# Mutating a nanobody against a PadR domain protein

The target was the transcription regulator PadR N-terminal domain-containing protein from Halarchaeum.

Target sequence: MTEPTDAGRGARTTLDESASDKLAHLTAFQRDLLHALDRCGPSKGLTVKRAVGEYYGEEVNHGRLYPNLDALADAGLIAKREVDGRTNEYELTERGRRALRARREWTASGGASA

Starting nanobody, numbered sequentially: QVQLQESGGGLVQAGGSLRLSCAASGGISSIDFMAWFRQAPGKAREFAAGISTRDGSTDYEDSVKGRFTISRDNAKNTMYLQMNSLKPEDTAVYYCAAFVRLSGGGFDDGRYKTYWGKGTQVTVSS

Nothing was measured in a lab: the structures were predicted, and a computed interface score decided each outcome.

## Step 1: G110D/R111N

We began in the binder's CDR3 loop. Gly110's backbone hydrogen-bonded to target Asn88, while Arg111 formed a salt bridge with target Glu82 and lay against Arg86. With G110D/R111N, the ranking hardly moved, and the start remained the incumbent. Asp110 reached target Lys44, Gly45 and Tyr66, and Asn111 bonded to the backbone of target Gly85 and Arg86, perhaps offsetting the lost bridge.

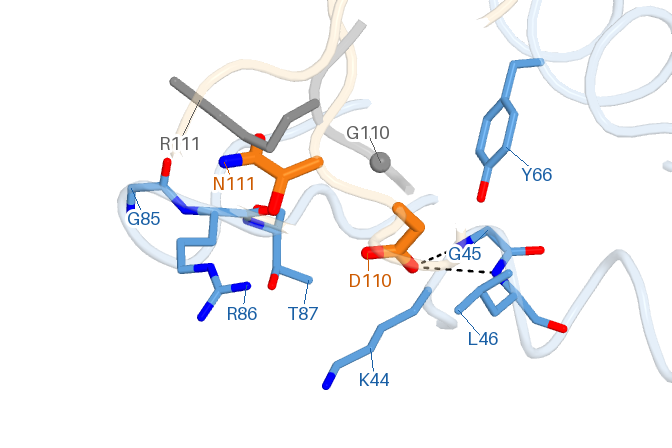
G110D/R111N near target Gly45, Tyr66 and Arg86, with old side chains gray, new ones orange and target residues blue. Here and below, any dashes link polar atoms that lie close in one sampled model; the text counts only contacts that most of the models share.

## Step 2: G110M/Y112R

G110M/Y112R replaced the same glycine, along with Tyr112, which grazed target Lys80. Predicted affinity was about the same, and neither mutation was kept. Met110 found no steady partner, but Arg112's backbone took over the bond to target Asn88, plausibly an even trade.

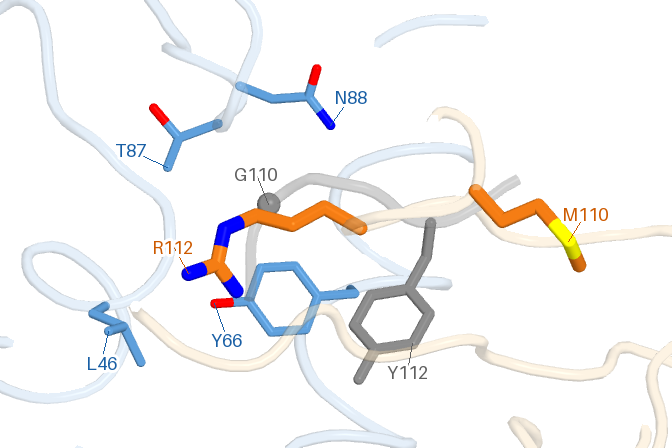
G110M/Y112R with target Leu46, Tyr66, Thr87 and Asn88.

## Step 3: F33D/G105S

In CDR1, Phe33 rested on target His62 and Gly63; in CDR3, Gly105 brushed target Arg86. F33D/G105S ranked better and became the incumbent. Asp33 kept the packing and added hydrogen bonds to both partners' backbones, which a phenyl ring cannot do. Ser105 bonded to target Arg86's backbone, so either mutation might have helped.

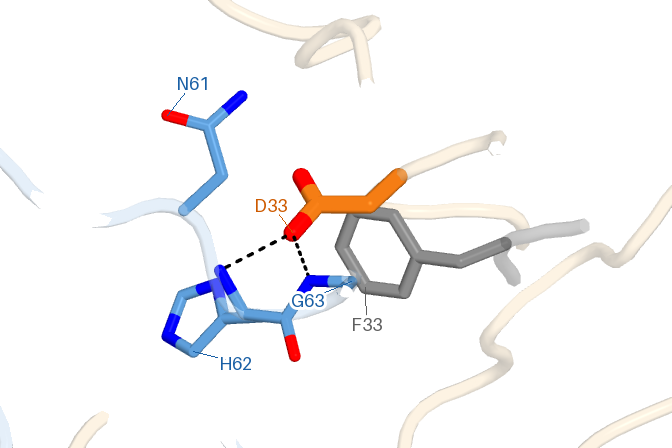
F33D beside target Asn61, His62 and Gly63.

## Step 4: T58G/G104A

T58G/G104A changed two marginal residues, CDR2's Thr58 near target Asn61 and CDR3's Gly104 near target Arg86. It was computed to be unfavorable and was dropped. Neither replacement held a steady contact, leaving no clear explanation at the interface.

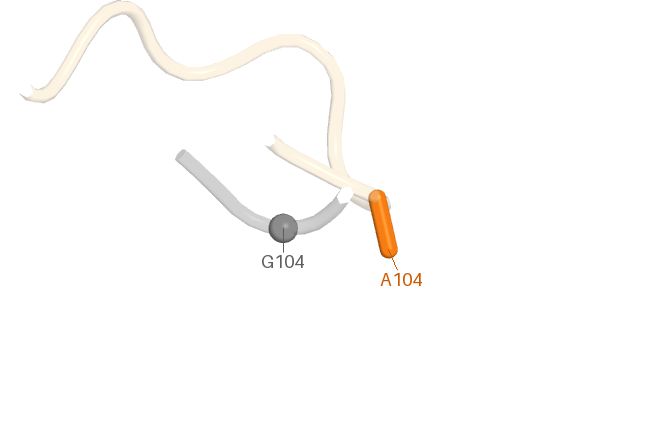
G104A, with the old binder laid onto the new pose and no target residue close enough to draw.

## Step 5: D108Y/Y112N

In CDR3, Asp108 lay against target Leu46, and Tyr112 against target Tyr66. D108Y/Y112N was predicted to boost binding greatly and was carried forward. Tyr108 stayed on Leu46, while Asn112 made only glancing contacts, and binder Thr114 and Trp116 settled onto target Pro67. An aromatic ring may have suited leucine better than a charge did, though neither mutation was tested alone.

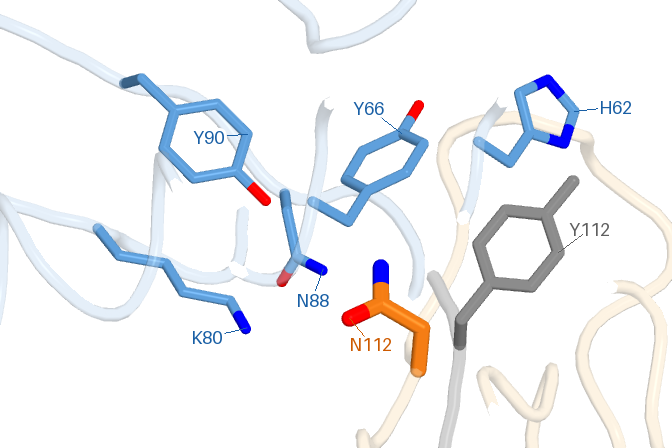
Y112N among target Tyr66, Lys80, Asn88 and Tyr90.

## Step 6: D33T/D59T

Asp33 held target His62 and Gly63. In CDR2, Asp59 bonded to target Asn61's backbone and paired with Arg64, despite sitting near the target's acidic Glu58. D33T/D59T was inferior to the incumbent by the score. Thr33 only packed against Gly63, and Thr59 bonded to Asn61; the missing salt bridge was one likely cost.

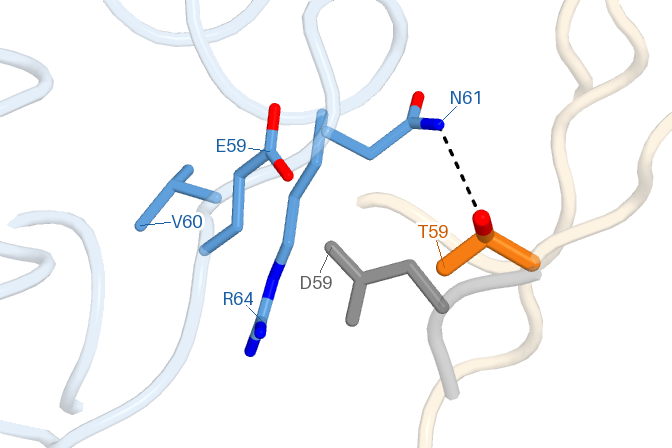
D59T with target Val60, Asn61 and Arg64.

## Step 7: D59R/D109N

D59R/D109N changed Asp59 again, together with CDR3's Asp109, which hydrogen-bonded to target Tyr66 and the backbones of Gly45, Leu46 and Asn88. Predicted affinity was far lower, and the incumbent stood. Of those bonds, Asn109 retained the ones to Gly45 and Leu46. Arg59 merely leaned on target Asn61, and its positive charge probably fitted poorly near target Arg64.

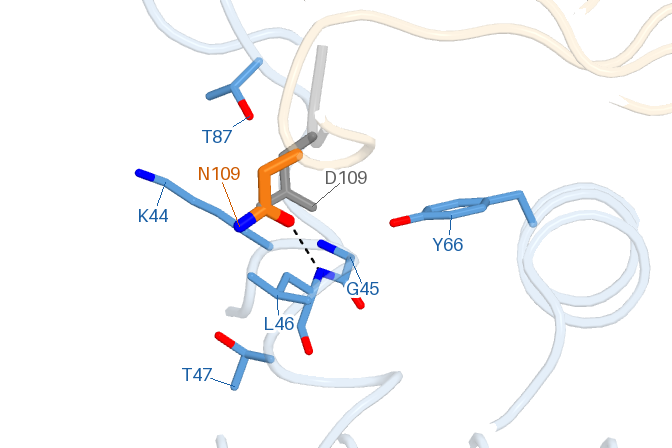
D109N near target Lys44, Gly45, Leu46 and Tyr66.

## Step 8: G50S/R111Y

CDR2's Gly50 scarcely reached target Asn61, while Arg111 paired with target Glu82 and shared a backbone bond with Arg86. G50S/R111Y ranked far worse and was discarded. Ser50 bonded to Asn61 and met target Gly63, and Tyr111 bonded to Glu82. Crowding at position 50 or the lost charge pair could have been responsible.

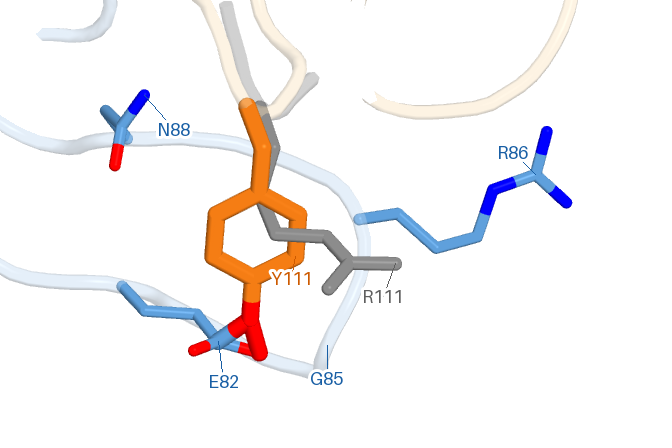
R111Y beside target Glu82, Arg86 and Asn88.

## Step 9: F99L/N112Y

F99L/N112Y altered CDR3's Phe99, which sat on target His62 and Tyr66, and returned the loosely engaged Asn112 to tyrosine. The design was far superior by the score and became the incumbent. Both new residues packed against His62 and Tyr66, and Leu99 also reached target Pro67. Since tyrosine had left in one favorable step and returned in another, its value may have depended on its neighbors.

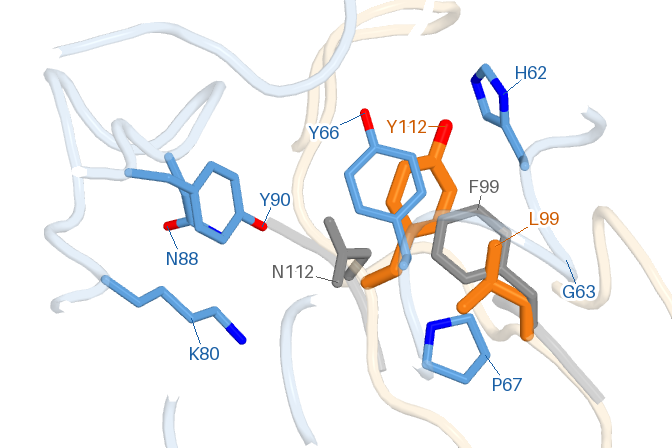
F99L/N112Y with target His62, Tyr66 and Pro67.

## Step 10: S52I/T114K

CDR2's Ser52 skimmed target Asn61, and CDR3's Thr114 rested on target Pro67. S52I/T114K was predicted to diminish binding sharply and was rejected. The complex could not be modelled with confidence, so no contacts could explain the drop.

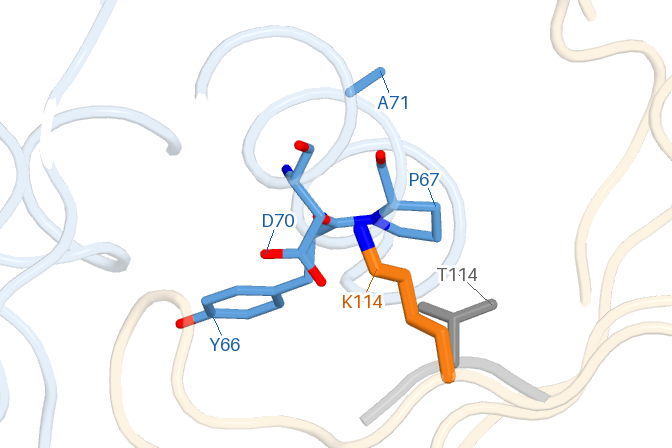
T114K, with the variant laid onto the earlier design's pose, near target Pro67 and Asp70.

## Step 11: D33H/S57V

Asp33 still gripped target His62 and Gly63, and the backbone of CDR2's Ser57 bonded to target Asn61. D33H/S57V was computed to be neutral, leaving the incumbent in place. His33 touched only Gly63, and Val57 had no stable contact, suggesting that the lost bonds were dispensable or offset by new framework contacts.

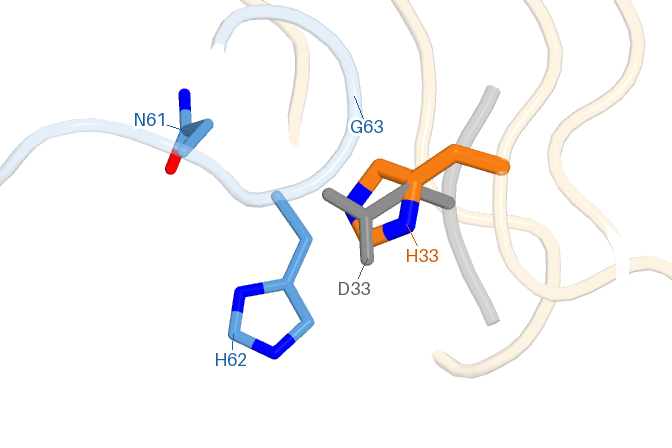
D33H beside target Asn61, His62 and Gly63.

## Step 12: G110L/R111A

Gly110 now touched the target only lightly, whereas Arg111 paired with target Glu82 and stretched along Gly85 to Asn88. G110L/R111A ranked worse and was set aside. Leu110 met target Thr87, but Ala111 made little contact, probably being too short and nonpolar for that patch.

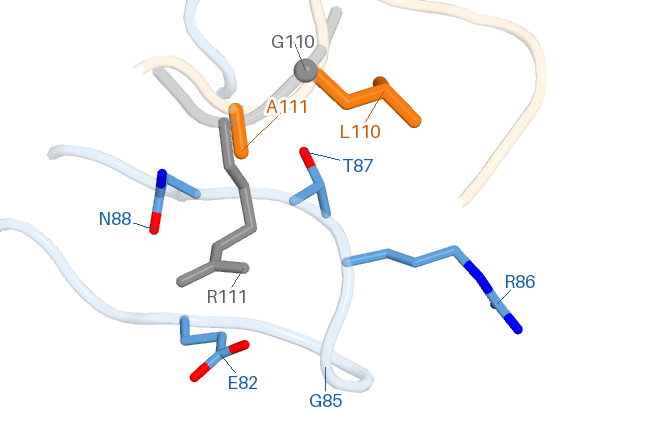
G110L/R111A with target Glu82, Arg86, Thr87 and Asn88.

## Step 13: T53W/S105G

CDR2's Thr53 had no steady partner, and Ser105 only grazed target Gly85 and Arg86. T53W/S105G left predicted affinity essentially unchanged and was not adopted. Neither new residue engaged the target, so both positions appeared peripheral by this stage.

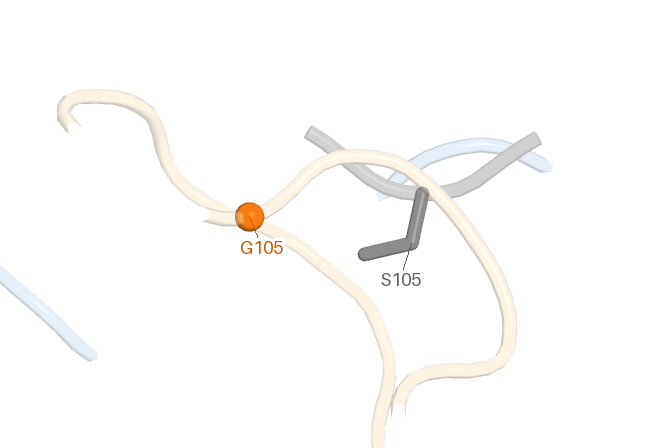
S105G, with the old binder laid onto the new pose and no target residue within drawing range.

## Step 14: T58N/Y112S

T58N/Y112S replaced Thr58, at the edge of target Asn61, and Tyr112, nestled against target His62 and Tyr66. The pair was computed to be unfavorable, and the incumbent held. Asn58 stayed marginal, while Ser112's backbone bonded to target Lys80 and Asn88, apparently a poor exchange for ring packing in this design.

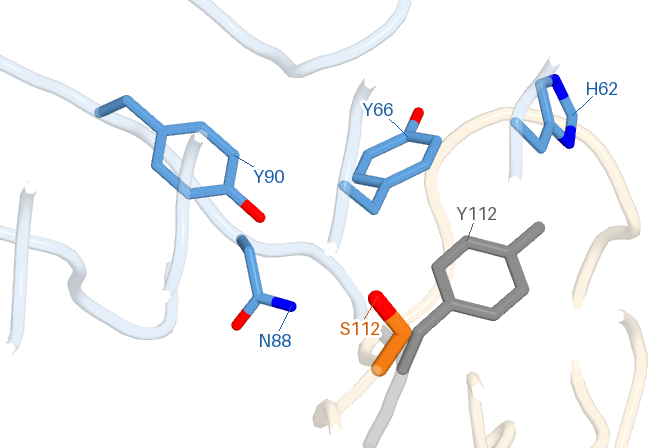
Y112S among target His62, Tyr66 and Asn88.

## Step 15: S57N/L99Y

Ser57 bonded to target Asn61, and Leu99 spanned target His62, Tyr66 and Pro67. With S57N/L99Y, predicted affinity was far lower than the incumbent's. Asn57 added a bond to Asn61, but Tyr99 kept only Pro67, and backbone bonds elsewhere in CDR3 disappeared. The bulkier ring may have displaced the loop.

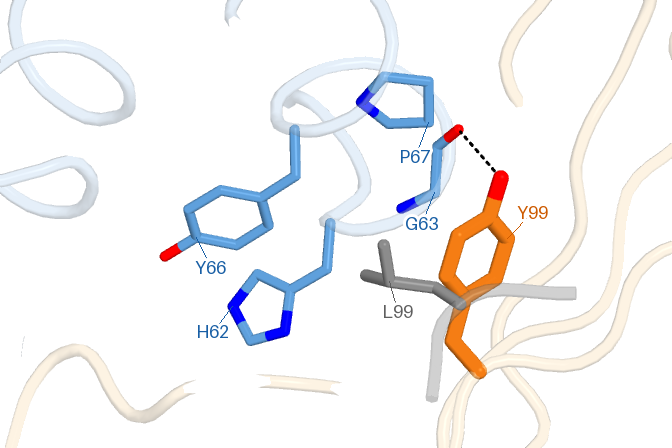
L99Y with target His62, Tyr66 and Pro67.

## Step 16: G50F/D59H

G50F/D59H changed Gly50, just within reach of target Asn61, and Asp59, partner to target Asn61 and Arg64. It was far inferior by the score and was dropped. Phe50 pressed on target Asn61 and Gly63, while His59 made only faint contact. Added bulk, the lost salt bridge or both could have mattered.

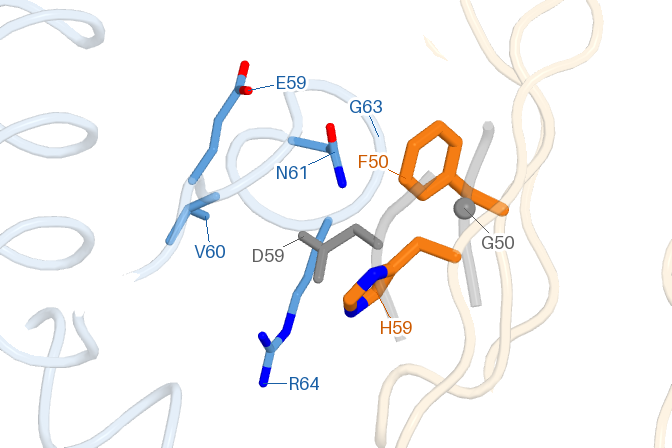
G50F/D59H near target Asn61, Gly63 and Arg64.

## Step 17: D59Y/L99E

D59Y/L99E replaced both the partner of target Arg64 and the leucine on target His62, Tyr66 and Pro67. It was predicted to diminish binding and was not kept. Tyr59 lay on target Asn61 without a salt bridge, and Glu99 retained only Pro67, perhaps because its charge suited the ring surfaces poorly.

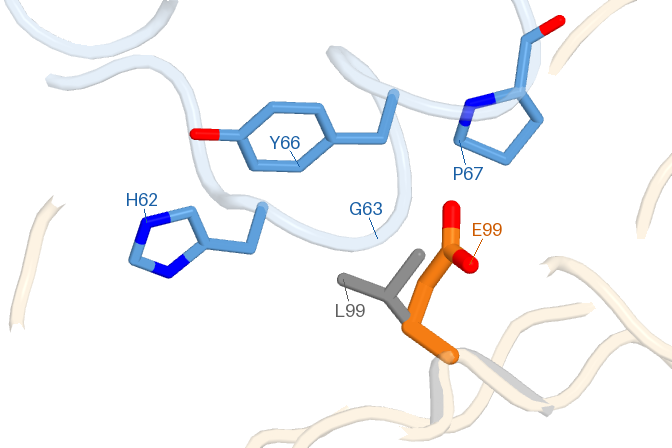
L99E, with the old binder laid onto the new pose, near target His62, Tyr66 and Pro67.

## Step 18: D59S/G110V

D59S/G110V again changed the partner of target Arg64, plus Gly110, which brushed target Tyr66 and Arg86 to Asn88. It ranked worse, so the incumbent stayed. Val110's backbone bonded to target Thr87, while Ser59 kept only its packing on target Asn61, again implicating the lost carboxylate.

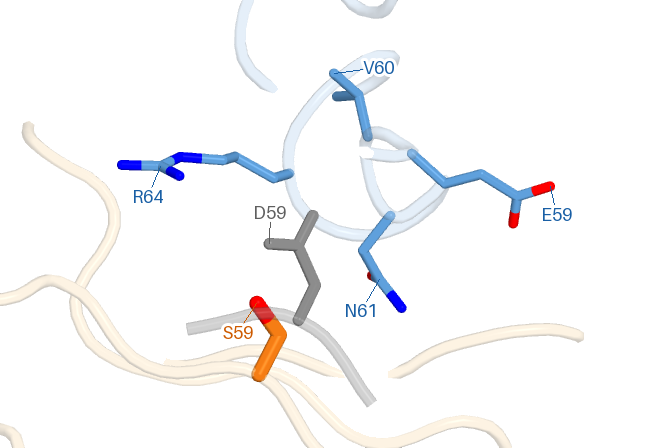
D59S beside target Asn61 and Arg64.

## F33D/F99L/G105S/D108Y

The overall best design came from step 9 and carried these four net mutations. It ranked far better than the start, with a confidently predicted interface.

Final sequence: QVQLQESGGGLVQAGGSLRLSCAASGGISSIDDMAWFRQAPGKAREFAAGISTRDGSTDYEDSVKGRFTISRDNAKNTMYLQMNSLKPEDTAVYYCAALVRLSGSGFYDGRYKTYWGKGTQVTVSS

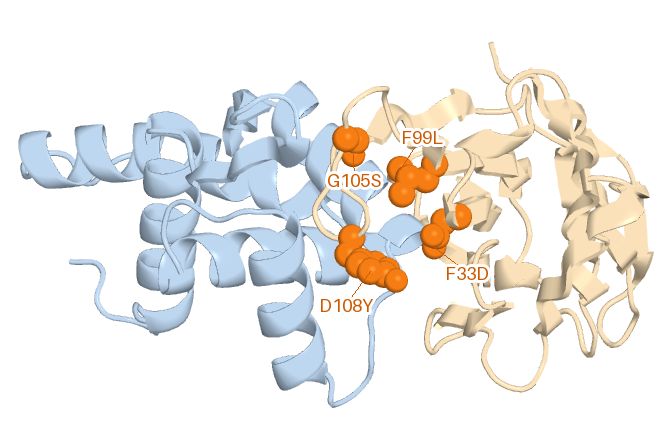
The final complex, with the target pale blue, the binder pale orange and side chains that differ from the start as orange spheres.

So what did this target want? Mutations came in pairs, so each lesson was an inference. Most consistently, the predictions favored aspartate at binder position 59, facing target Asn61 and Arg64: every design replacing it ranked worse. They also favored compact, nonpolar Leu99 with aromatic Tyr112 over target His62 and Tyr66, and probably tyrosine at 108.

The favored polar contacts placed binder Asp109 against the backbone of target Gly45 and Leu46, and binder Arg111 at target Glu82, although Asn111 was tolerated alongside Asp110. Binder Asp33 suited target Gly63's backbone but appeared replaceable by histidine.

The predictions argued against enlarging binder Gly50, putting tyrosine or glutamate at 99, or combining Ile52 with Lys114. Above all, they favored preserving the Asp59 salt bridge and the packing around Leu99, even when a mutation offered a new hydrogen bond elsewhere.